# Designing a minibinder against DegV

The target is the fatty acid-binding protein DegV, from Aerococcaceae.

Target sequence: MMKIAIITDSTAVLPEEIAGHPDVYQVNLSVQFPDGSSMEDTSDSATLRKFYQELEGMEVLPRTSQPPLGAYYELVDALIAAGYEAILAVHLSGNISGTFSTAQTVLAEYSEQVKVHAIDSKAASVVMTALIREAIRLFEAGETFENVILALEWLAEHSTVYLMVEDLMNLQKGGRLSMGSAVVGQFLKIRPLLYFDEVGSIQVFEKIRTNRKVYQRWVELAQEALKTYPQGIEIKLAHAAAEEDIQQIEALLKEALVWQDSIEVAYLSPVIGTHTGKGAKGFAIIPQIPSKII

Starting binder: MTIIEFLVKLYREYRKQNKDGKKTFRFSFIDKNGDEYSLNFAFKDEKEAKKYAKKLKDLLKEKLGIDAEVSYEQTDPDEYDFYLGQI

Structure prediction before any mutation:
Amino acid sequence: MMKIAIITDSTAVLPEEIAGHPDVYQVNLSVQFPDGSSMEDTSDSATLRKFYQELEGMEVLPRTSQPPLGAYYELVDALIAAGYEAILAVHLSGNISGTFSTAQTVLAEYSEQVKVHAIDSKAASVVMTALIREAIRLFEAGETFENVILALEWLAEHSTVYLMVEDLMNLQKGGRLSMGSAVVGQFLKIRPLLYFDEVGSIQVFEKIRTNRKVYQRWVELAQEALKTYPQGIEIKLAHAAAEEDIQQIEALLKEALVWQDSIEVAYLSPVIGTHTGKGAKGFAIIPQIPSKII
Amino acid sequence: MTIIEFLVKLYREYRKQNKDGKKTFRFSFIDKNGDEYSLNFAFKDEKEAKKYAKKLKDLLKEKLGIDAEVSYEQTDPDEYDFYLGQI
């Protein structure tokens, strides 16, 4: 079997069983605070809670940095030296970070030595985890590098992430909101339902003014997806220190959809949370890959 | 040419340098949006680094249309580059 490495970034917030996989590797984004101190992105729960508590009180927001070029090159060099014959990268949306473009450009340098490909997740967090989990499953089932790429590109294209934030100013100040200043002004007094569009940009999905109506809309969106994807879907939740709200949302979804399985819930990493703010809630609809692709 | 493509091309030159007997310098610039970028290069001394800062300023204008001052400082060879966006 071909020896294949998977590179991802810290915004995936990989669960332990994926992060511990011997062929999965991670480059880290980082947060730079106004006082000049910095931290690497992390999945540590205690650090995450402290980060969001501190973020809430800040008048001057932190900045974020994509992985350094040096760190990316150092990892790829080490993977080549370790005998990997192919490298598959999975990164957060190329429309909200330069990380995907960096991966694509760096890996191209190695294309005469090993097989390389970079997947733009067109999202972050739980969609990236789903892509990586599926890549592992397919490679271990004996699928070719090329067929896994087709499957993951399909999954990235067909997965949808909805997002609700407490304050649009974090996204606006970070330049990660795809609408102009005049349009943003219309929404500053309400908290609209946002989503990642088909190219991975964050846009307003619908004007919905109450949390209850947003959660009911998420139920409807999942029901619509079950009609669109008769093979099935997964649903996943993400949050920026909004544990109580997420518990309520999970209970609502399970009841309304008669949902038989567990719903995966992830923390948003500090880098993502810098741009969404504390209290952000994400809802992902991730279709099962059709059997004809696998 | 994108700024990432430009930075990667110059980073490839840094990777190819013979660093024996040289010091590592970090070259930084800020674009009009306030985003800060950096590159590392190895040179024998600060005089050579200063000459490169002038060359980099010209390259930024020529290749990217960026009119920015380039600062430099000696750094540890183990320090990475960075790209730092505003919020």

Every structure and every effect on binding described here is a computational prediction, not a measurement.

## The binder's C-terminal segment and first helix

Consider Y83L/I87W in the starting binder. Does it raise, lower or preserve binding?

Result: It raises predicted binding, and this design becomes the running best. At the binder's tip, I87 lay against target L61, P62, R63 and T274. W87 instead nestles among target L92, I96, S97, R176, I272 and H275, a partly hydrophobic site that plausibly suits a large ring. In strand 4, L83 gives up a backbone hydrogen bond to target S65, stays against Q66 and reaches L69. Both substitutions carry forward, and neither can be credited alone.

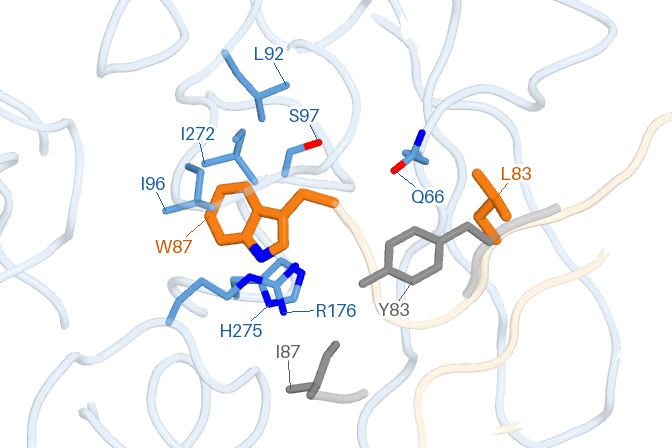
Y83L/I87W near target Q66, L92, I96 and H275, with the old binder laid onto the new pose, old side chains gray, new ones orange and target residues blue. The close-ups each come from a single predicted structure, whose polar contacts are dashed; only those that persist from model to model count as bonds in the text.

What's the verdict on R15L/Q86H?

Result: Unfavourable, with much weaker predicted binding. In helix 1, R15 rests on target Y73, forms a salt bridge with D77 and hydrogen-bonds to Y110, whereas leucine makes no lasting contact. Near the tip, H86 keeps backbone bonding to target T64 but loses it to S65 and Q66. Either change could be responsible.

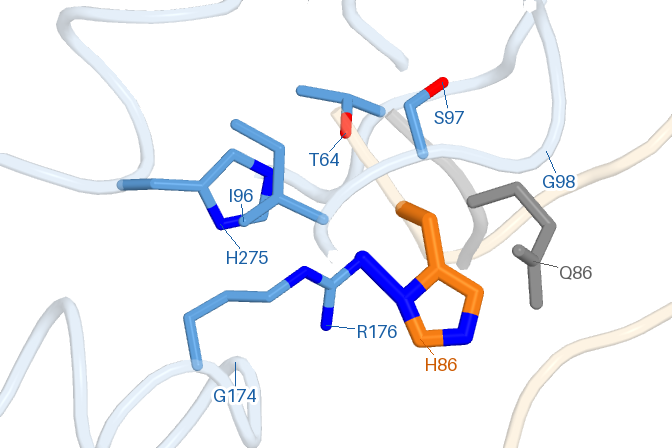
Q86H with target T64, I96, S97, G174 and R176.

With I4Q/L84W, does the binder become less sticky toward the target?

Result: Yes, it is predicted to be less sticky. In helix 1, I4 sits against target S101 and T102. Glutamine trades T102 for G98 and a hydrogen bond to Q66. In strand 4, W84 spreads beyond leucine's partners, target Q32 and R63, while binder Q86 loses its backbone bond to target Q66. Touching more of the target does not guarantee a better fit.

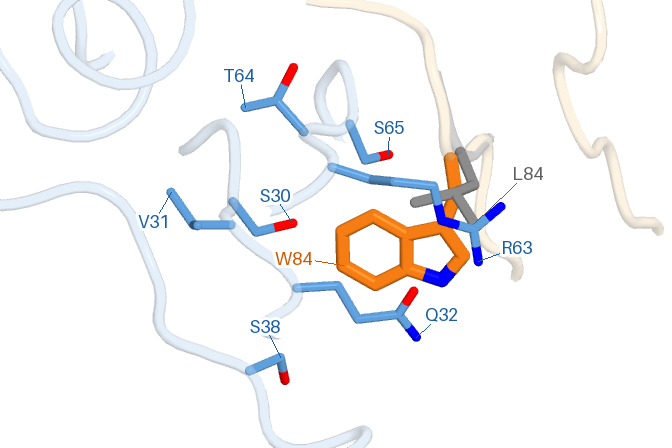
L84W with target S30, V31, Q32 and R63 to S65.

## The strands, loop and helix around the interface

Consider G34Y. Does binding rise, fall or hold?

Result: It holds in the prediction, and the running best keeps glycine. G34, in strand 2, hydrogen-bonds through its backbone to target R63. Tyrosine only grazes that arginine, so its ring seems to add little.

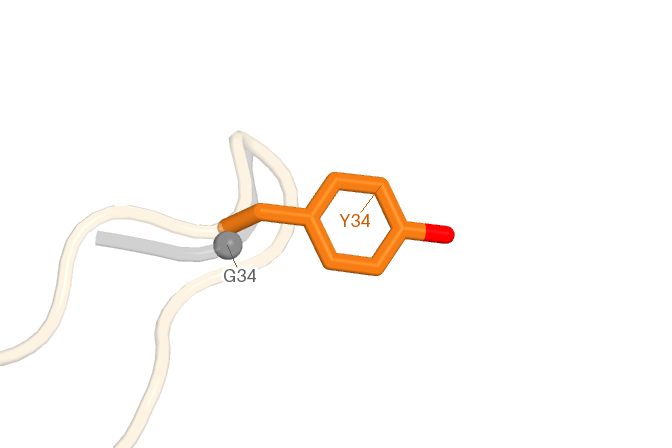
G34Y, with no target residue near enough to draw.

What's the verdict on L83E?

Result: Unfavourable, with far weaker binding expected. L83 lies against target Q66 and L69, and with glutamate the binder can no longer be placed reliably. A charge beside the target's greasy L69 is a plausible cause, though the uncertain structure cannot confirm it.

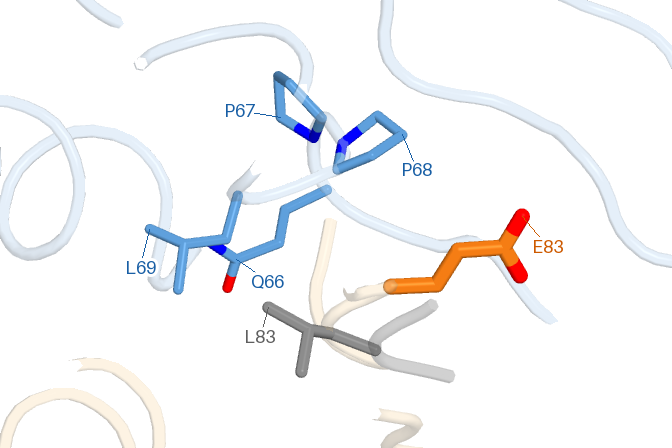
L83E with target Q66, P67, P68 and L69.

Does Y80A make the binder less sticky?

Result: Yes, much less sticky, as modelled. In the loop before strand 4, Y80 covers target P68, G70 and A71 and hydrogen-bonds to E74. Alanine maintains none of this, and binder L84 also loses contact with target R63. The broad ring probably suits a surface made of such small residues.

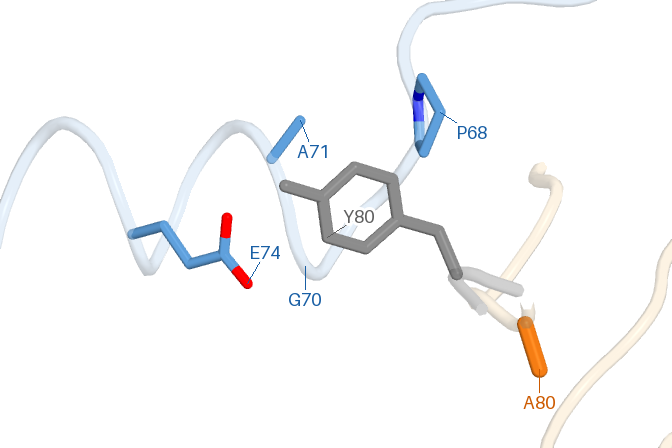
Y80A with target P68, G70, A71 and E74.

Consider I4W/V8L. Does it strengthen, weaken or preserve binding?

Result: It greatly weakens predicted binding. In helix 1 of the running best, I4 meets target S101 and T102, while V8 fits among target L69, Y73, T105 and V106. Enlarging both leaves no trustworthy bound arrangement. Crowding is a reasonable guess, but it cannot be pinned on either substitution.

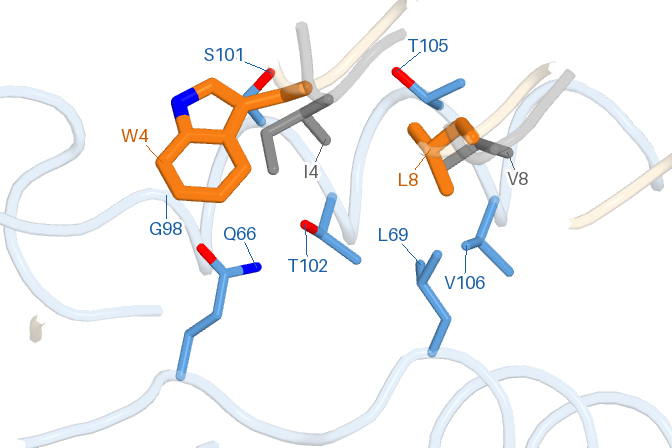
I4W/V8L with target L69, S101, T102, T105 and V106.

What's the verdict on G34E?

Result: Neutral. Predicted binding is about the same, and the substitution is not kept. Like glycine, E34 bonds to target R63 through its backbone. Its acidic side chain forms no salt bridge, which may be why nothing is gained.

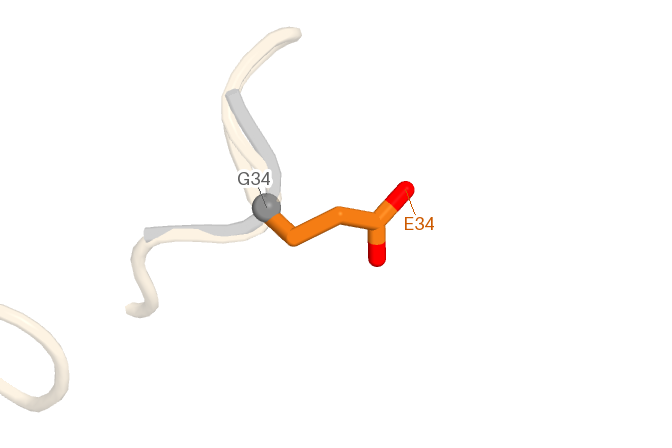
G34E, with no target residue close enough to show.

With R15L alone, does the binder become less sticky?

Result: Yes, it is predicted to be far less sticky. Leucine loses arginine's hold on target Y73, D77 and Y110, and binder V8 parts from target V106. This substitution is therefore damaging even without Q86H. The likely reason is that leucine has neither the reach nor the positive charge to pair with target D77.

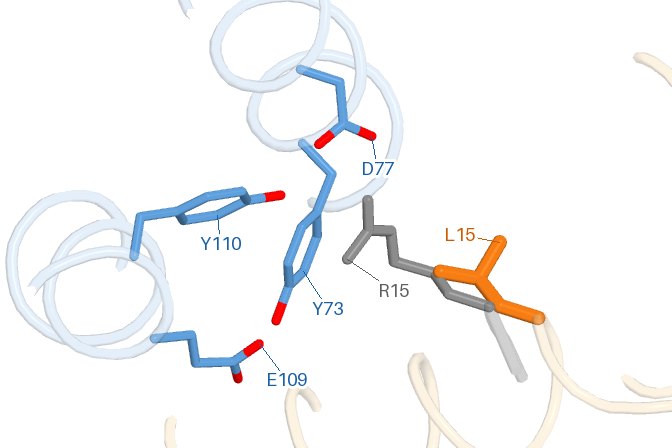
R15L with target Y73, D77, E109 and Y110.

## Strand 4 and its surroundings

Consider L84I. Does it raise, lower or preserve binding?

Result: It raises computed binding, so L84I joins Y83L/I87W in the running best. Isoleucine touches target Q32 and R63 just as leucine did, but the neighbouring binder residue L83 gains a backbone hydrogen bond with target Q66. Side chains branched at the beta carbon favour extended backbones, so isoleucine may help hold strand 4 against the target.

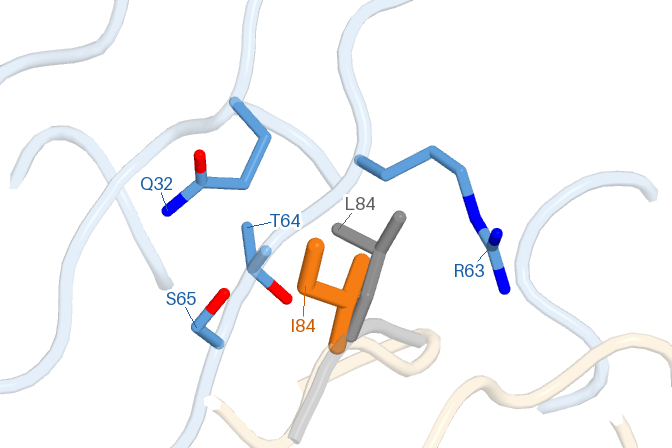
L84I with target Q32, R63, T64 and S65.

What's the verdict on I84Y?

Result: Unfavourable, with weaker predicted binding. Tyrosine retains target Q32 and R63 and adds S65, so the contacts alone do not explain the drop. It does fit the idea that beta branching matters more here than size.

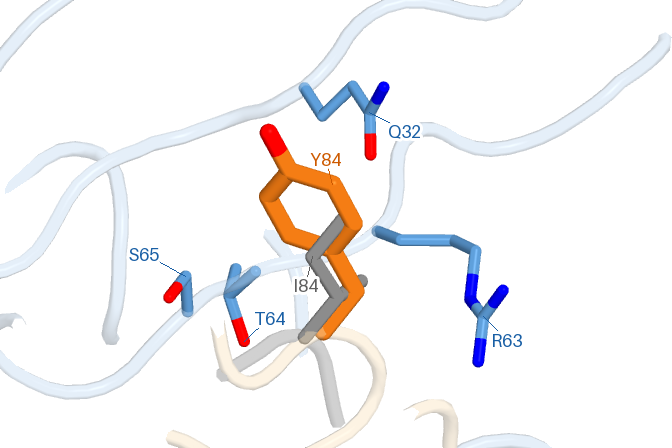
I84Y with target Q32, R63, T64 and S65.

Is the R15A/Y80F design less sticky toward the target?

Result: Yes, much less so in the prediction. A15 loses arginine's links to target Y73, D77 and Y110. F80 covers the same patch as tyrosine but lacks the hydroxyl that bonds to target E74. Given R15L, losing the arginine could be enough to explain this, and the cost of Y80F alone is unknown.

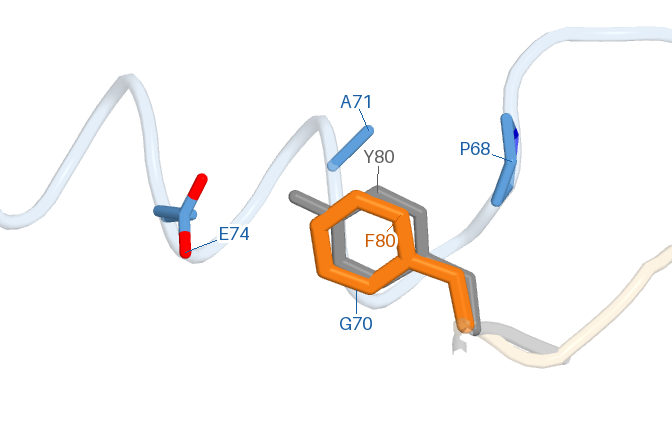
Y80F with target P68, G70, A71 and E74.

Consider G34D/G85E. Does binding rise, fall or hold?

Result: Predicted binding falls steeply. D34 only brushes target R63, losing glycine's backbone bond. In strand 4, E85 keeps the backbone pairing with target T64 and adds hydrogen bonds to S97 and G98. Meanwhile, binder W87 exchanges its packing against target I96, S97 and R176 for R63 and K173. The glutamate may be displacing the tryptophan, although G85E is not tested alone.

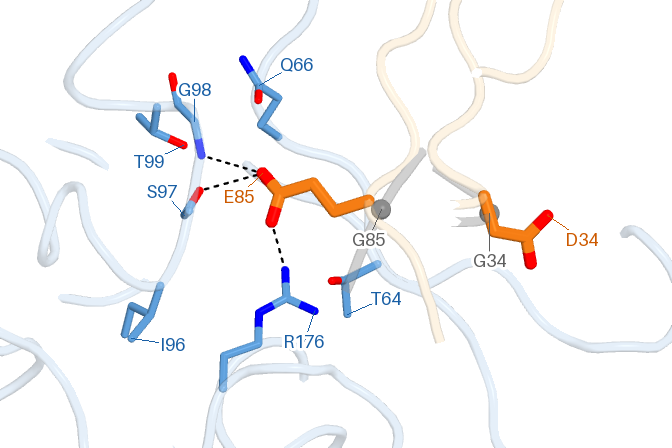
G34D/G85E with target T64, I96, S97, G98 and R176.

## The patch around target L69

What's the verdict on L7V?

Result: Neutral. Modelled binding is essentially unchanged, and the running best keeps leucine. In helix 1, L7 skims target L69, while valine settles against it. That closer contact brings no clear benefit, suggesting that either hydrophobic side chain will serve.

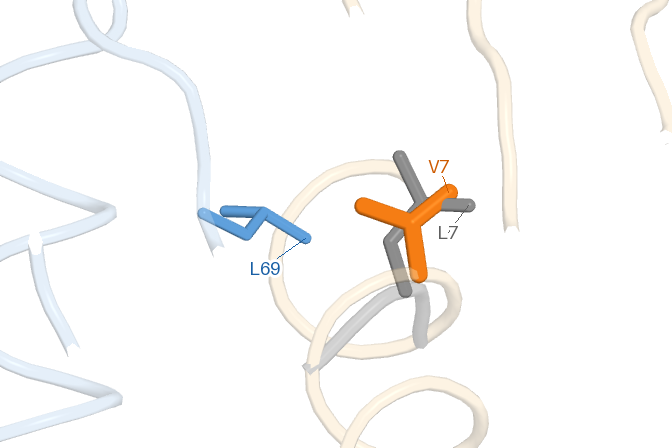
L7V with target L69.

With D81R, does the binder lose stickiness?

Result: Yes, it is expected to be less sticky. The binder's loop residue D81 sits against target P68 and L69 and hydrogen-bonds to the backbone of L69 and G70. These begin a helix, where exposed amide groups typically welcome aspartate. Arginine makes only glancing contact with target E74, and the binder shifts. New contacts, including a salt bridge from binder D35 to target R176, apparently fail to compensate.

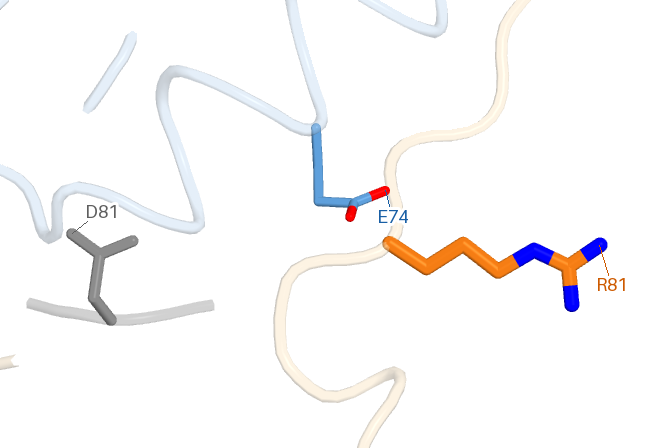
D81R with target E74, the old binder laid onto the new pose.

Consider Y11R. Does it strengthen, weaken or preserve binding?

Result: It sharply weakens predicted binding. In helix 1, Y11 lies across target L69, G70 and Y73. Arginine keeps L69 and Y73 but misses G70. Nearby, binder V8 loses target V106, and binder R12 loses its hydrogen bond to the backbone of target T105. A flat ring probably fills this largely nonpolar patch better than a flexible, charged chain.

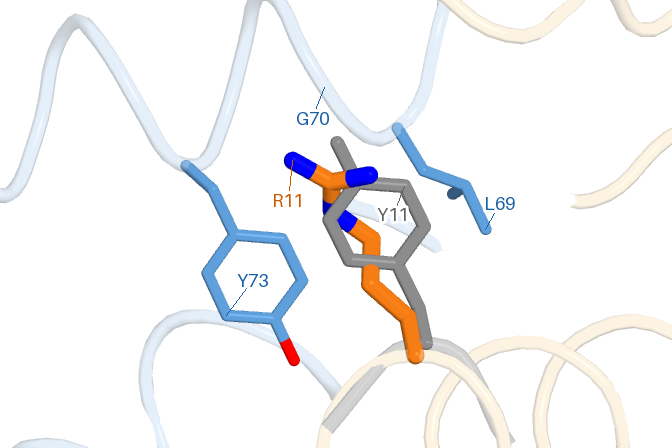
Y11R with target L69, G70 and Y73.

What's the verdict on L83D?

Result: Unfavourable, with far weaker computed binding. L83 pairs its backbone with target Q66 and leans on Q66 and L69, whereas aspartate leaves the binder's placement uncertain. The same happened with glutamate, suggesting that this site tolerates negative charge poorly.

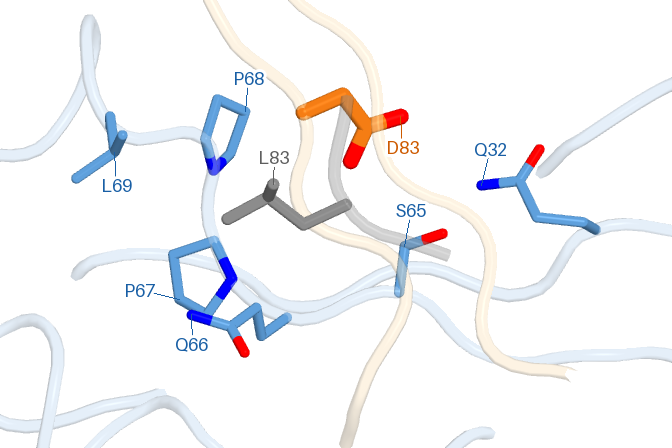
L83D with target Q32 and S65 to L69.

## The whole interface

The best design overall is Y83L/L84I/I87W. It is predicted to bind far better than the starting binder, with a confidently modelled interface.

Final sequence: MTIIEFLVKLYREYRKQNKDGKKTFRFSFIDKNGDEYSLNFAFKDEKEAKKYAKKLKDLLKEKLGIDAEVSYEQTDPDEYDFLIGQW

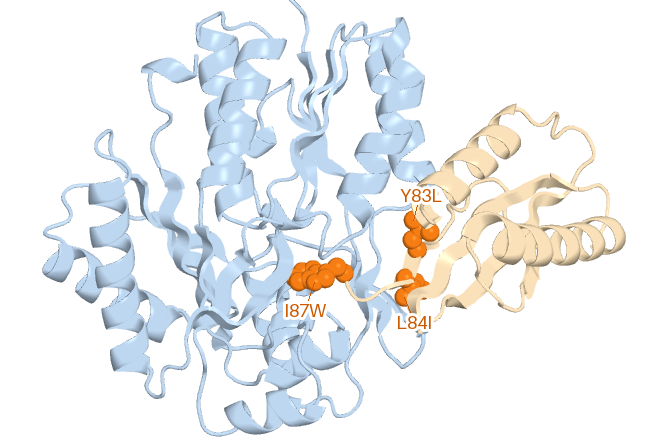
The final complex, with the target pale blue, the binder pale orange and the side chains of Y83L/L84I/I87W as orange spheres.

The predictions favour a binder whose first helix fits closely against the target's helices. That means compact hydrophobic side chains at binder positions 4 and 8, tyrosine at 11, and arginine at 15 to pair with target D77. Binder R12 makes a similar salt bridge with target E109, though it is never varied. In the binder's loop, the favoured residues are tyrosine at 80, covering target P68, G70 and A71, and aspartate at 81, capping the target helix.

At the binder's C-terminal end, the predictions favour backbone pairing with target T64 and Q66, with beta-branched isoleucine at 84 and glycine retained at 85. Leucine at 83 and tryptophan at 87 are favoured as a pair, the first against target L69 and the second among target L92, I96, I272 and H275. Binder positions 7 and 34 tolerate the single substitutions tried, without benefit.

The changes to avoid in the binder are an acid at 83, arginine at 11 or 81, alanine at 80, tyrosine at 84 and loss of R15. The predictions also disfavour I4W/V8L, I4Q/L84W and G34D/G85E, each tested only as a pair.